Editing a nanobody against a RelE/StbE toxin

The target is the mRNA interferase RelE/StbE from Desulfovibrio.

Target sequence: MLKRRVTKDADKAIDKMPDKQFCQIYDAMEALRVNPEPEDSKELISNIRPKRRRKDIGEYRIIYWYDDECLYIDVIGKRNDKEVYKQAKRKGII

Starting nanobody, numbered sequentially along the chain: QVQLQESGGGLVQAGGSLRLSCAASGSVDNLDIAGWYRQAPGKQREFVAISFDNVRYSAGSVKGRFTISRDNAKNTVYLQMNSLEPEDTAVYYCNVLYRARTYWGQGTQVTVSA

Backbone model:
């Protein structure tokens, strides 16, 4: 099971979530610690390394990556909103 | 192997504050996930707050009033409860997930009088 690191921006998004959506996101993050490449996840198209992946949970999208020891949660946002990708570009992860 | 001991409960007037502590002992080097739950008589156990990594999330019913924190050097988790209301009366339980195993404390009573 991977360790977990949540960026400050992802934490801010989590803090704003209603309880139900928070529970869904929390469960998804815990599942990613066990299997970071589930069938419903995808690699992002980017020249930036390490390569990031995305996972959708309801209305939300998690942008993340992982190594041998840790799962890194970079951005969480609404999946139908370009804001998730704008945040990722501002952080230089895509 | 992990044992949890809550403390800090008691009787307080509405508008008052309490700080709950949950000390983890045994074979534990760092807490992974720690949280607080509560159960009033005749009600289901209710989520209050959770802490993992840098995340400190409080349930909507207590957001802005209750804050979870931790001291990793002491393996201790705290719940700062401000602006207490009679509806906050419950037994409060700390909970720790450590190496995919769940540990619960025995609970501490919090009673808020009008």
């Amino acid at each position: 099971m991977l360790k977990r690191r949540v960026t400050k921006d992802a934490d801010k998004a989590i803090d704003k979530m209603p309880d139900k959506q928070f529970c869904q996101i929390y469960d998804a993050m815990e599942a990613l610690r066990v299997n970071p490449e589930p069938e419903d996840s995808k690699e992002l198209i980017s020249n930036i390394r390490p390569k990031r992946r995305r996972k959708d949970i309801g209305e939300y999208r998690i942008i993340y990556w992982y190594d041998d020891e840790c799962l890194y949660i970079d951005v969480i946002g609404k999946r139908n909103d370009k804001e998730v990708y704008k945040q990722a570009k501002r952080k230089g992860i895509i | 192997q992990v044992q949890l001991q809550e403390s800090g409960g008691g009787l307080v007037q509405a508008g008052g504050s309490l700080r709950l502590s949950c000390a983890a002992s045994g074979s534990v080097d760092n807490l992974d996930i720690a949280g607080w739950y509560r159960q009033a008589p005749g009600k289901q156990r209710e989520f209050v707050a959770i802490s993992f990594d840098n995340v400190r999330y409080s349930a909507g019913s207590v957001k802005g009033r209750f804050t979870i924190s931790r001291d990793n050097a002491k393996n201790t988790v705290y719940l700062q409860m401000n602006s207490l209301e009679p509806e906050d009366t419950a037994v409060y339980y700390c909970n720790v997930l450590y190496r995919a195993r769940t540990y619960w404390g025995q609970g501490t009573q919090v009673t808020v009088s009008a």

Every structure here, and every gain, loss or tie in binding, was computed rather than measured.

When Y57I was introduced into the binder, predicted binding weakened sharply. Tyr57, in CDR2, had rested against the target's Ile14 and Phe22 while hydrogen bonding to Asp19 and to the backbone at Met17 and Asp19. With isoleucine there, the complex could not be modelled reliably. Isoleucine is hydrophobic but has neither a ring nor a hydroxyl, so it probably could not do the tyrosine's combined job.

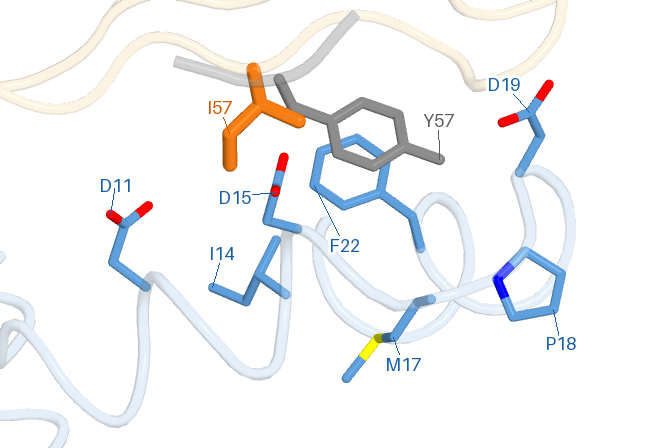
Y57I near the target's Ile14, Met17, Asp19 and Phe22, with the old side chain in gray, the new one in orange and target residues in blue. The close-ups each come from a single predicted structure, whose polar contacts are dashed; some don't hold up in repeat predictions, and the text doesn't count them.

Predicted binding by the A59E variant trailed far behind that of the running best, still the starting design. Ala59 in CDR2 had only grazed the target's Asp19, and the variant had no dependable pose. A longer, negatively charged side chain beside an aspartate may have brought both crowding and repulsion.

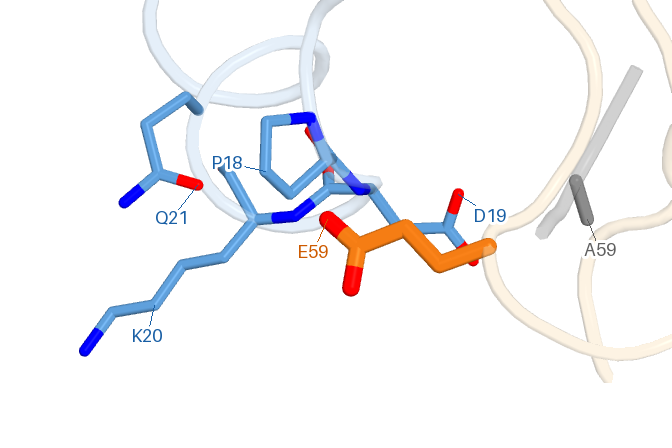
A59E laid onto the earlier design's pose, near the target's Pro18, Asp19, Lys20 and Gln21.

Per the model, binding after S58Q moved steeply upward, and this variant became the running best. Ser58 in CDR2 had brushed the target's Asp19, whereas Gln58 made no lasting contact with the target. Elsewhere, the binder's Phe47 came to rest against the target's Phe22, and the binder's Lys63 lost its salt bridge to Asp15. These shifts do not clearly explain so large a gain, which may have come indirectly through the shape of the loop.

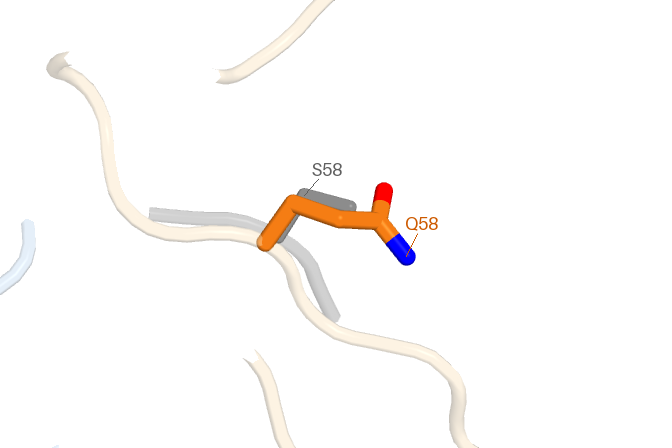
S58Q on the binder, with no target residue close enough to be drawn.

The complex between the target and the F52L variant was predicted to be far less tight than the running best. Phe52 in CDR2 had nestled among the target's Arg4, Phe22, Tyr26 and Met29, and leucine left no trustworthy pose. A broad, flat ring suits such aromatic and methionine neighbours, and the smaller leucine probably could not span them.

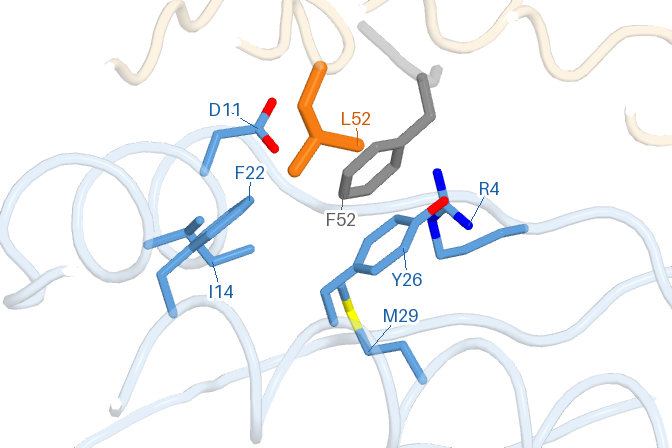
F52L among the target's Arg4, Phe22, Tyr26 and Met29.

With F52I in the binder, modelled binding weakened greatly. Again the model found no convincing arrangement to replace the ring's contacts with the target's Arg4, Phe22, Tyr26 and Met29. Leucine and isoleucine branch differently but fared alike, suggesting that this site needed the size or aromatic face of phenylalanine as well as its hydrophobicity.

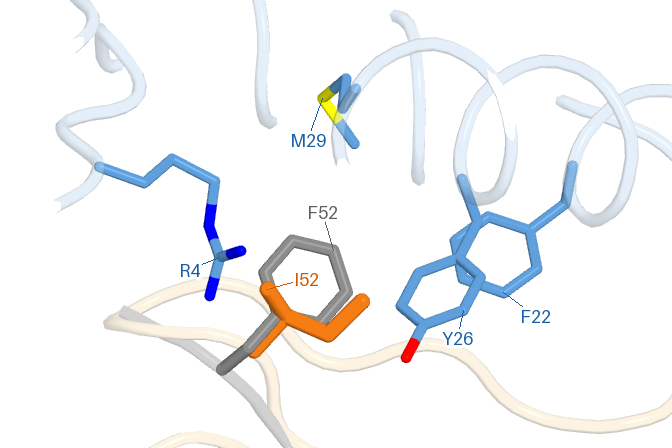
F52I laid onto the earlier design's pose, beside the target's Arg4, Phe22, Tyr26 and Met29.

Computed binding by the A59G variant fell well short of the running best, and its placement on the target was uncertain. Losing alanine's faint contact with the target's Asp19 seems too little to account for that. Glycine may instead have loosened the backbone between the binder's Tyr57 and Gly60, both of which had hydrogen bonded to Asp19.

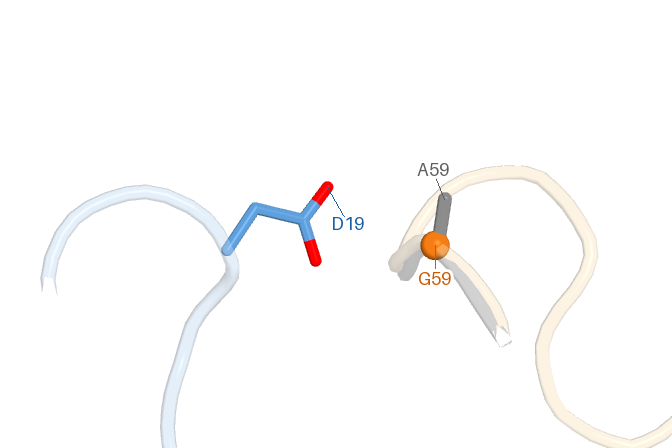
A59G laid onto the earlier design's pose, next to the target's Asp19.

According to the model, D32Q sent binding a long way downward. Asp32 in CDR1 had formed salt bridges with the target's Arg4 and Arg33, while neutral Gln32 held no stable contact. The binder's Asp53 shifted from Arg5 to a salt bridge with Arg4, and its Asn54 settled against Val6, but its Ile33 and Phe47 lost touch with the target's Tyr26 and Phe22, respectively. The negative charge apparently helped hold the wider interface in place.

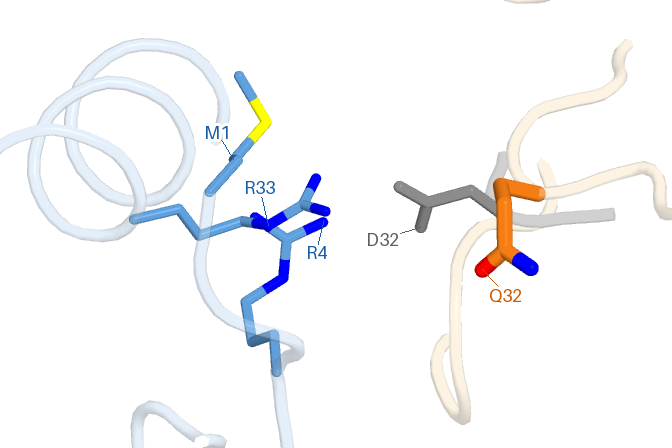
D32Q near the target's Met1, Arg4 and Arg33.

The Y57W variant was expected to bind much less tightly than the running best. Trp57 lay against the target's Asp19 and Phe22, but the tyrosine's hydrogen bonds and its contact with Ile14 were gone. The binder's Phe52 also lost contact with Phe22. An aromatic ring alone was evidently not enough, perhaps because tryptophan is bulkier and holds its hydrogen bond donor in a different place.

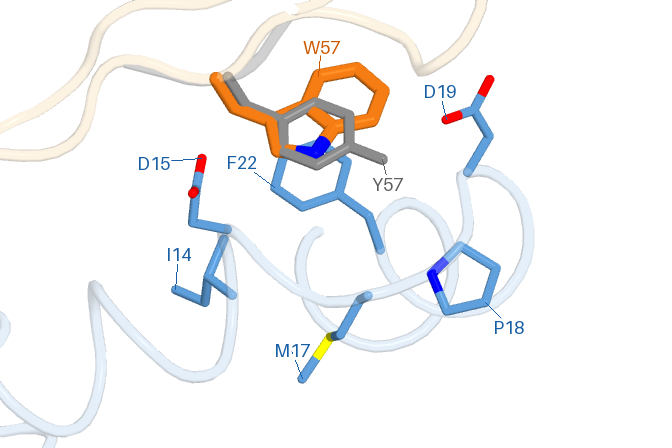
Y57W beside the target's Ile14, Met17, Asp19 and Phe22.

Introducing V55H weakened predicted binding severely. Val55 in CDR2 had sat against the target's Val6, on a strand, and Ile14, on a helix. The histidine variant could not be placed with confidence. A larger, more polar ring was probably a poor match for this small hydrophobic patch.

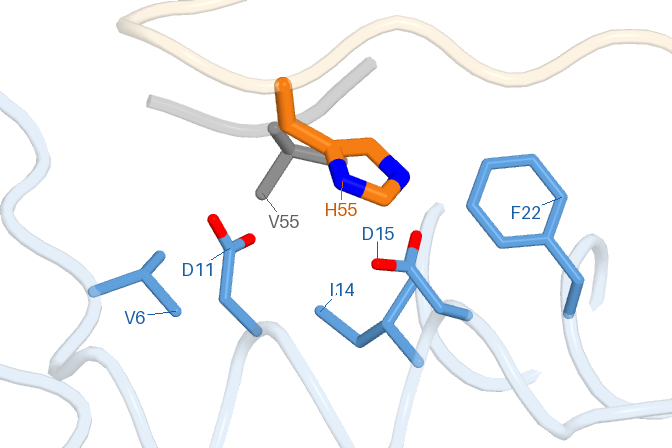
V55H near the target's Val6, Asp11 and Ile14.

Modelled binding by the I50V variant resembled that of the running best, and the edit was not carried forward. Ile50 in CDR2 had touched the target's Phe22 and Tyr26, while the shorter valine reached only Phe22. Keeping a branched hydrophobic side chain against Phe22 appeared to be sufficient, with the extra reach to Tyr26 adding little.

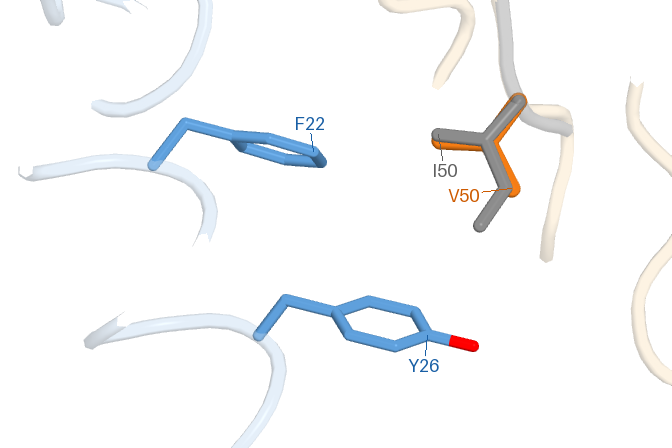
I50V facing the target's Phe22 and Tyr26.

Per the model, binding after D32P moved sharply downward. Pro32 made no persistent contact in place of the salt bridges to the target's Arg4 and Arg33. The binder's Asp53 again paired with Arg4, giving up Arg5 and its hydrogen bond to the Val6 backbone. The binder's Asn54 gained contact with Val6, and its Ile33 left Tyr26. Proline can constrain a loop, but the resemblance to D32Q pointed to the missing charge as a shared cause.

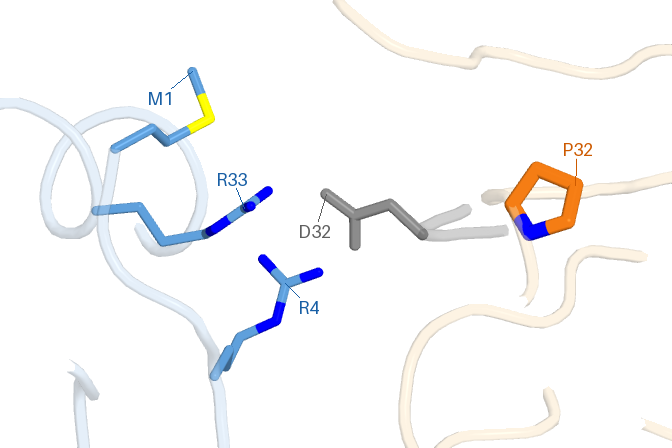
D32P near the target's Met1, Arg4 and Arg33.

The complex with the I50R variant was computed to be far weaker than the running best, with no reliable pose. Where isoleucine had met the target's Phe22 and Tyr26, the binder now carried a long, charged side chain. Given that valine was tolerated, the likely problem was the bulk of arginine or the cost of burying its charge.

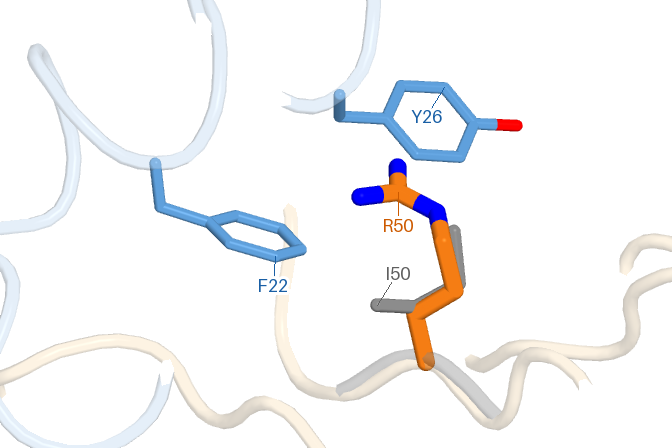
I50R laid onto the earlier design's pose, beside the target's Phe22 and Tyr26.

When L97K was introduced, predicted binding improved, and the edit joined S58Q in the running best. Leu97 in CDR3 had skimmed the target's Glu30 and Arg33, and Lys97 only lightly touched Tyr26. Lysine may suit this edge of the interface better than a hydrophobic residue, especially with the acidic Glu30 nearby. No salt bridge appeared, however, so the contacts leave the gain largely unexplained.

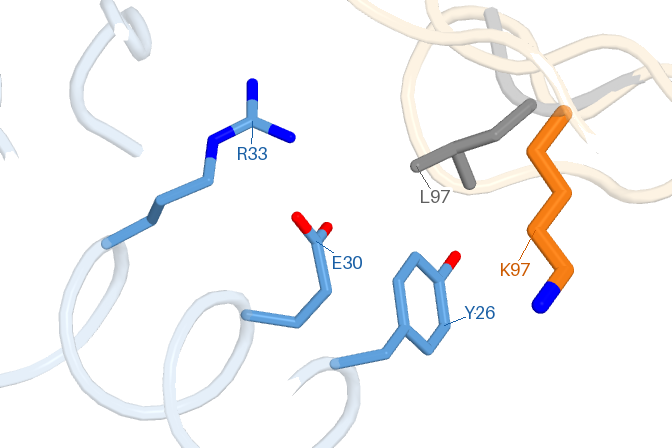
L97K near the target's Tyr26, Glu30 and Arg33.

Predicted binding by the D32L variant trailed that of the running best. Leucine has roughly the shape of aspartate without the charge, and it kept no regular contact with the target's Arg4 or Arg33. The binder's Asp53 once more turned to Arg4 at the expense of Arg5 and the Val6 backbone, and its Ile33 lost Tyr26. The drop was milder than with glutamine or proline, though it was judged against a newer running best.

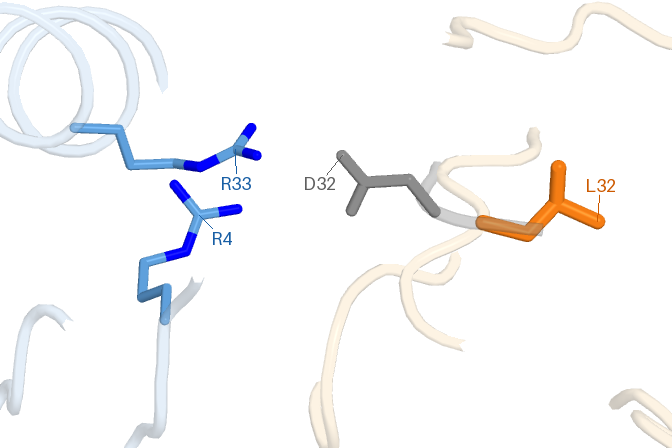
D32L beside the target's Arg4 and Arg33.

In the model, Y57I, now made on the design carrying S58Q/L97K, moved binding far downward. As before, no credible pose emerged once the tyrosine's contacts with the target's Ile14, Met17, Asp19 and Phe22 were removed. The gains made elsewhere had apparently not reduced the binder's dependence on this residue.

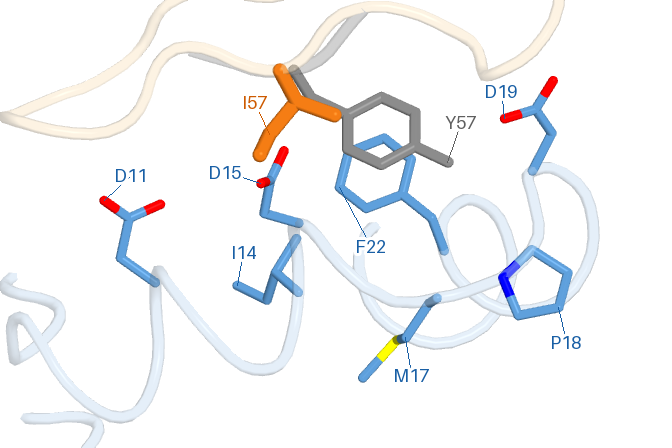
Y57I near the target's Ile14, Met17, Asp19 and Phe22.

The A59S variant was predicted to bind about as tightly as the running best, so alanine stayed. Ser59 turned a glancing contact with the target's Asp19 into a hydrogen bond. That brought no clear benefit, possibly because the bond merely replaced one to water. Together with the glutamate and glycine results, this suggested a preference for a small side chain on a backbone less flexible than glycine's.

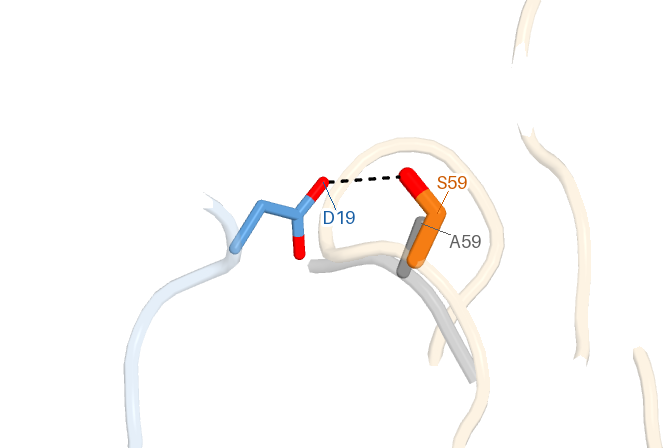
A59S next to the target's Asp19.

With N54I in the binder, computed binding improved, and the edit was added to S58Q/L97K in the running best. Asn54 in CDR2 had hydrogen bonded to the backbone of the target's Val6. Ile54 gave up that bond and lay against Val6, Lys8 and Asp11. Covering the valine and the carbon portions of those charged side chains was probably worth more than the polar contact it replaced.

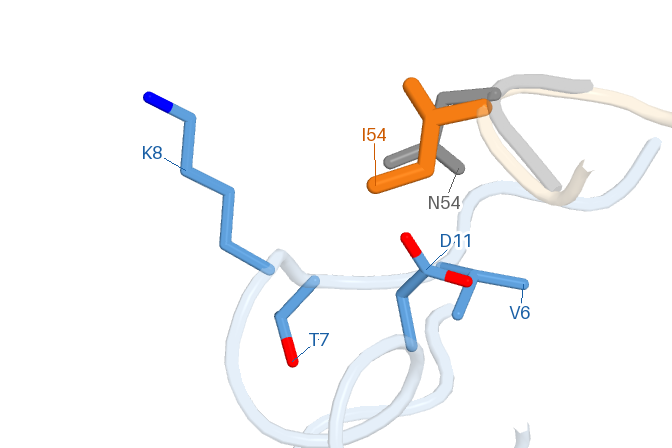
N54I among the target's Val6, Thr7, Lys8 and Asp11.

Modelled binding by the D32W variant lagged far behind that of the running best. Tryptophan can stack against arginine, but Trp32 found no consistent contact to replace the salt bridges with the target's Arg4 and Arg33. A new contact between the binder's Leu31 and the target's Lys3 did not make up the difference. Like the other replacements here, tryptophan lacked the charge that seemed to matter.

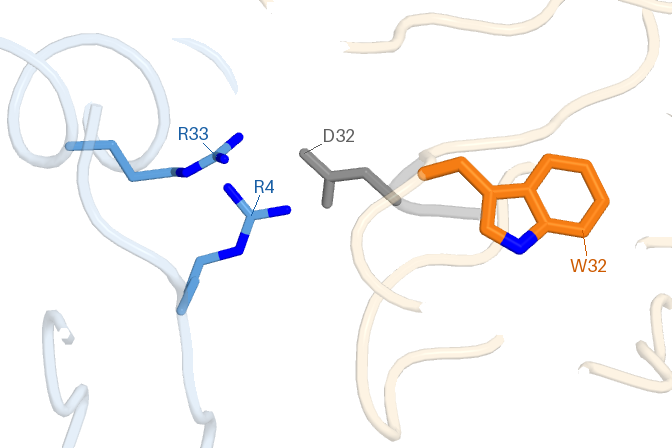
D32W beside the target's Arg4 and Arg33.

The best design overall carried N54I/S58Q/L97K. It was predicted to bind far better than the starting nanobody, and its interface was modelled with confidence.

Final sequence: QVQLQESGGGLVQAGGSLRLSCAASGSVDNLDIAGWYRQAPGKQREFVAISFDIVRYQAGSVKGRFTISRDNAKNTVYLQMNSLEPEDTAVYYCNVKYRARTYWGQGTQVTVSA

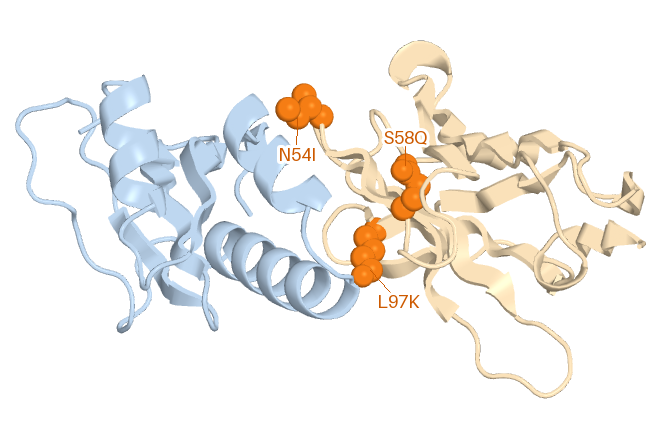
The whole final complex, with the target in pale blue, the binder in pale orange and the side chains changed by N54I/S58Q/L97K as orange spheres.

The predictions favor a binder that covers this target's hydrophobic face with CDR2 and meets its arginines with an acid from CDR1. That means phenylalanine at binder position 52, against the target's Arg4, Phe22, Tyr26 and Met29, and tyrosine at 57, which combines contact with Ile14 and Phe22 with hydrogen bonds around Met17 and Asp19. It also means aspartate at 32, paired with Arg4 and Arg33. Around these anchors, the model prefers branched hydrophobic side chains: isoleucine or valine at 50, isoleucine at 54 and valine at 55.

At the margins, the predictions favor glutamine at 58 and lysine at 97, though direct contacts explain neither, and alanine or serine at 59. They argue against removing the charge at 32, replacing the ring at 52 with an aliphatic side chain, or trading Tyr57 for isoleucine or tryptophan. They also disfavor large polar or charged residues at 50 and 55, and glutamate or glycine at 59, beside the target's Asp19.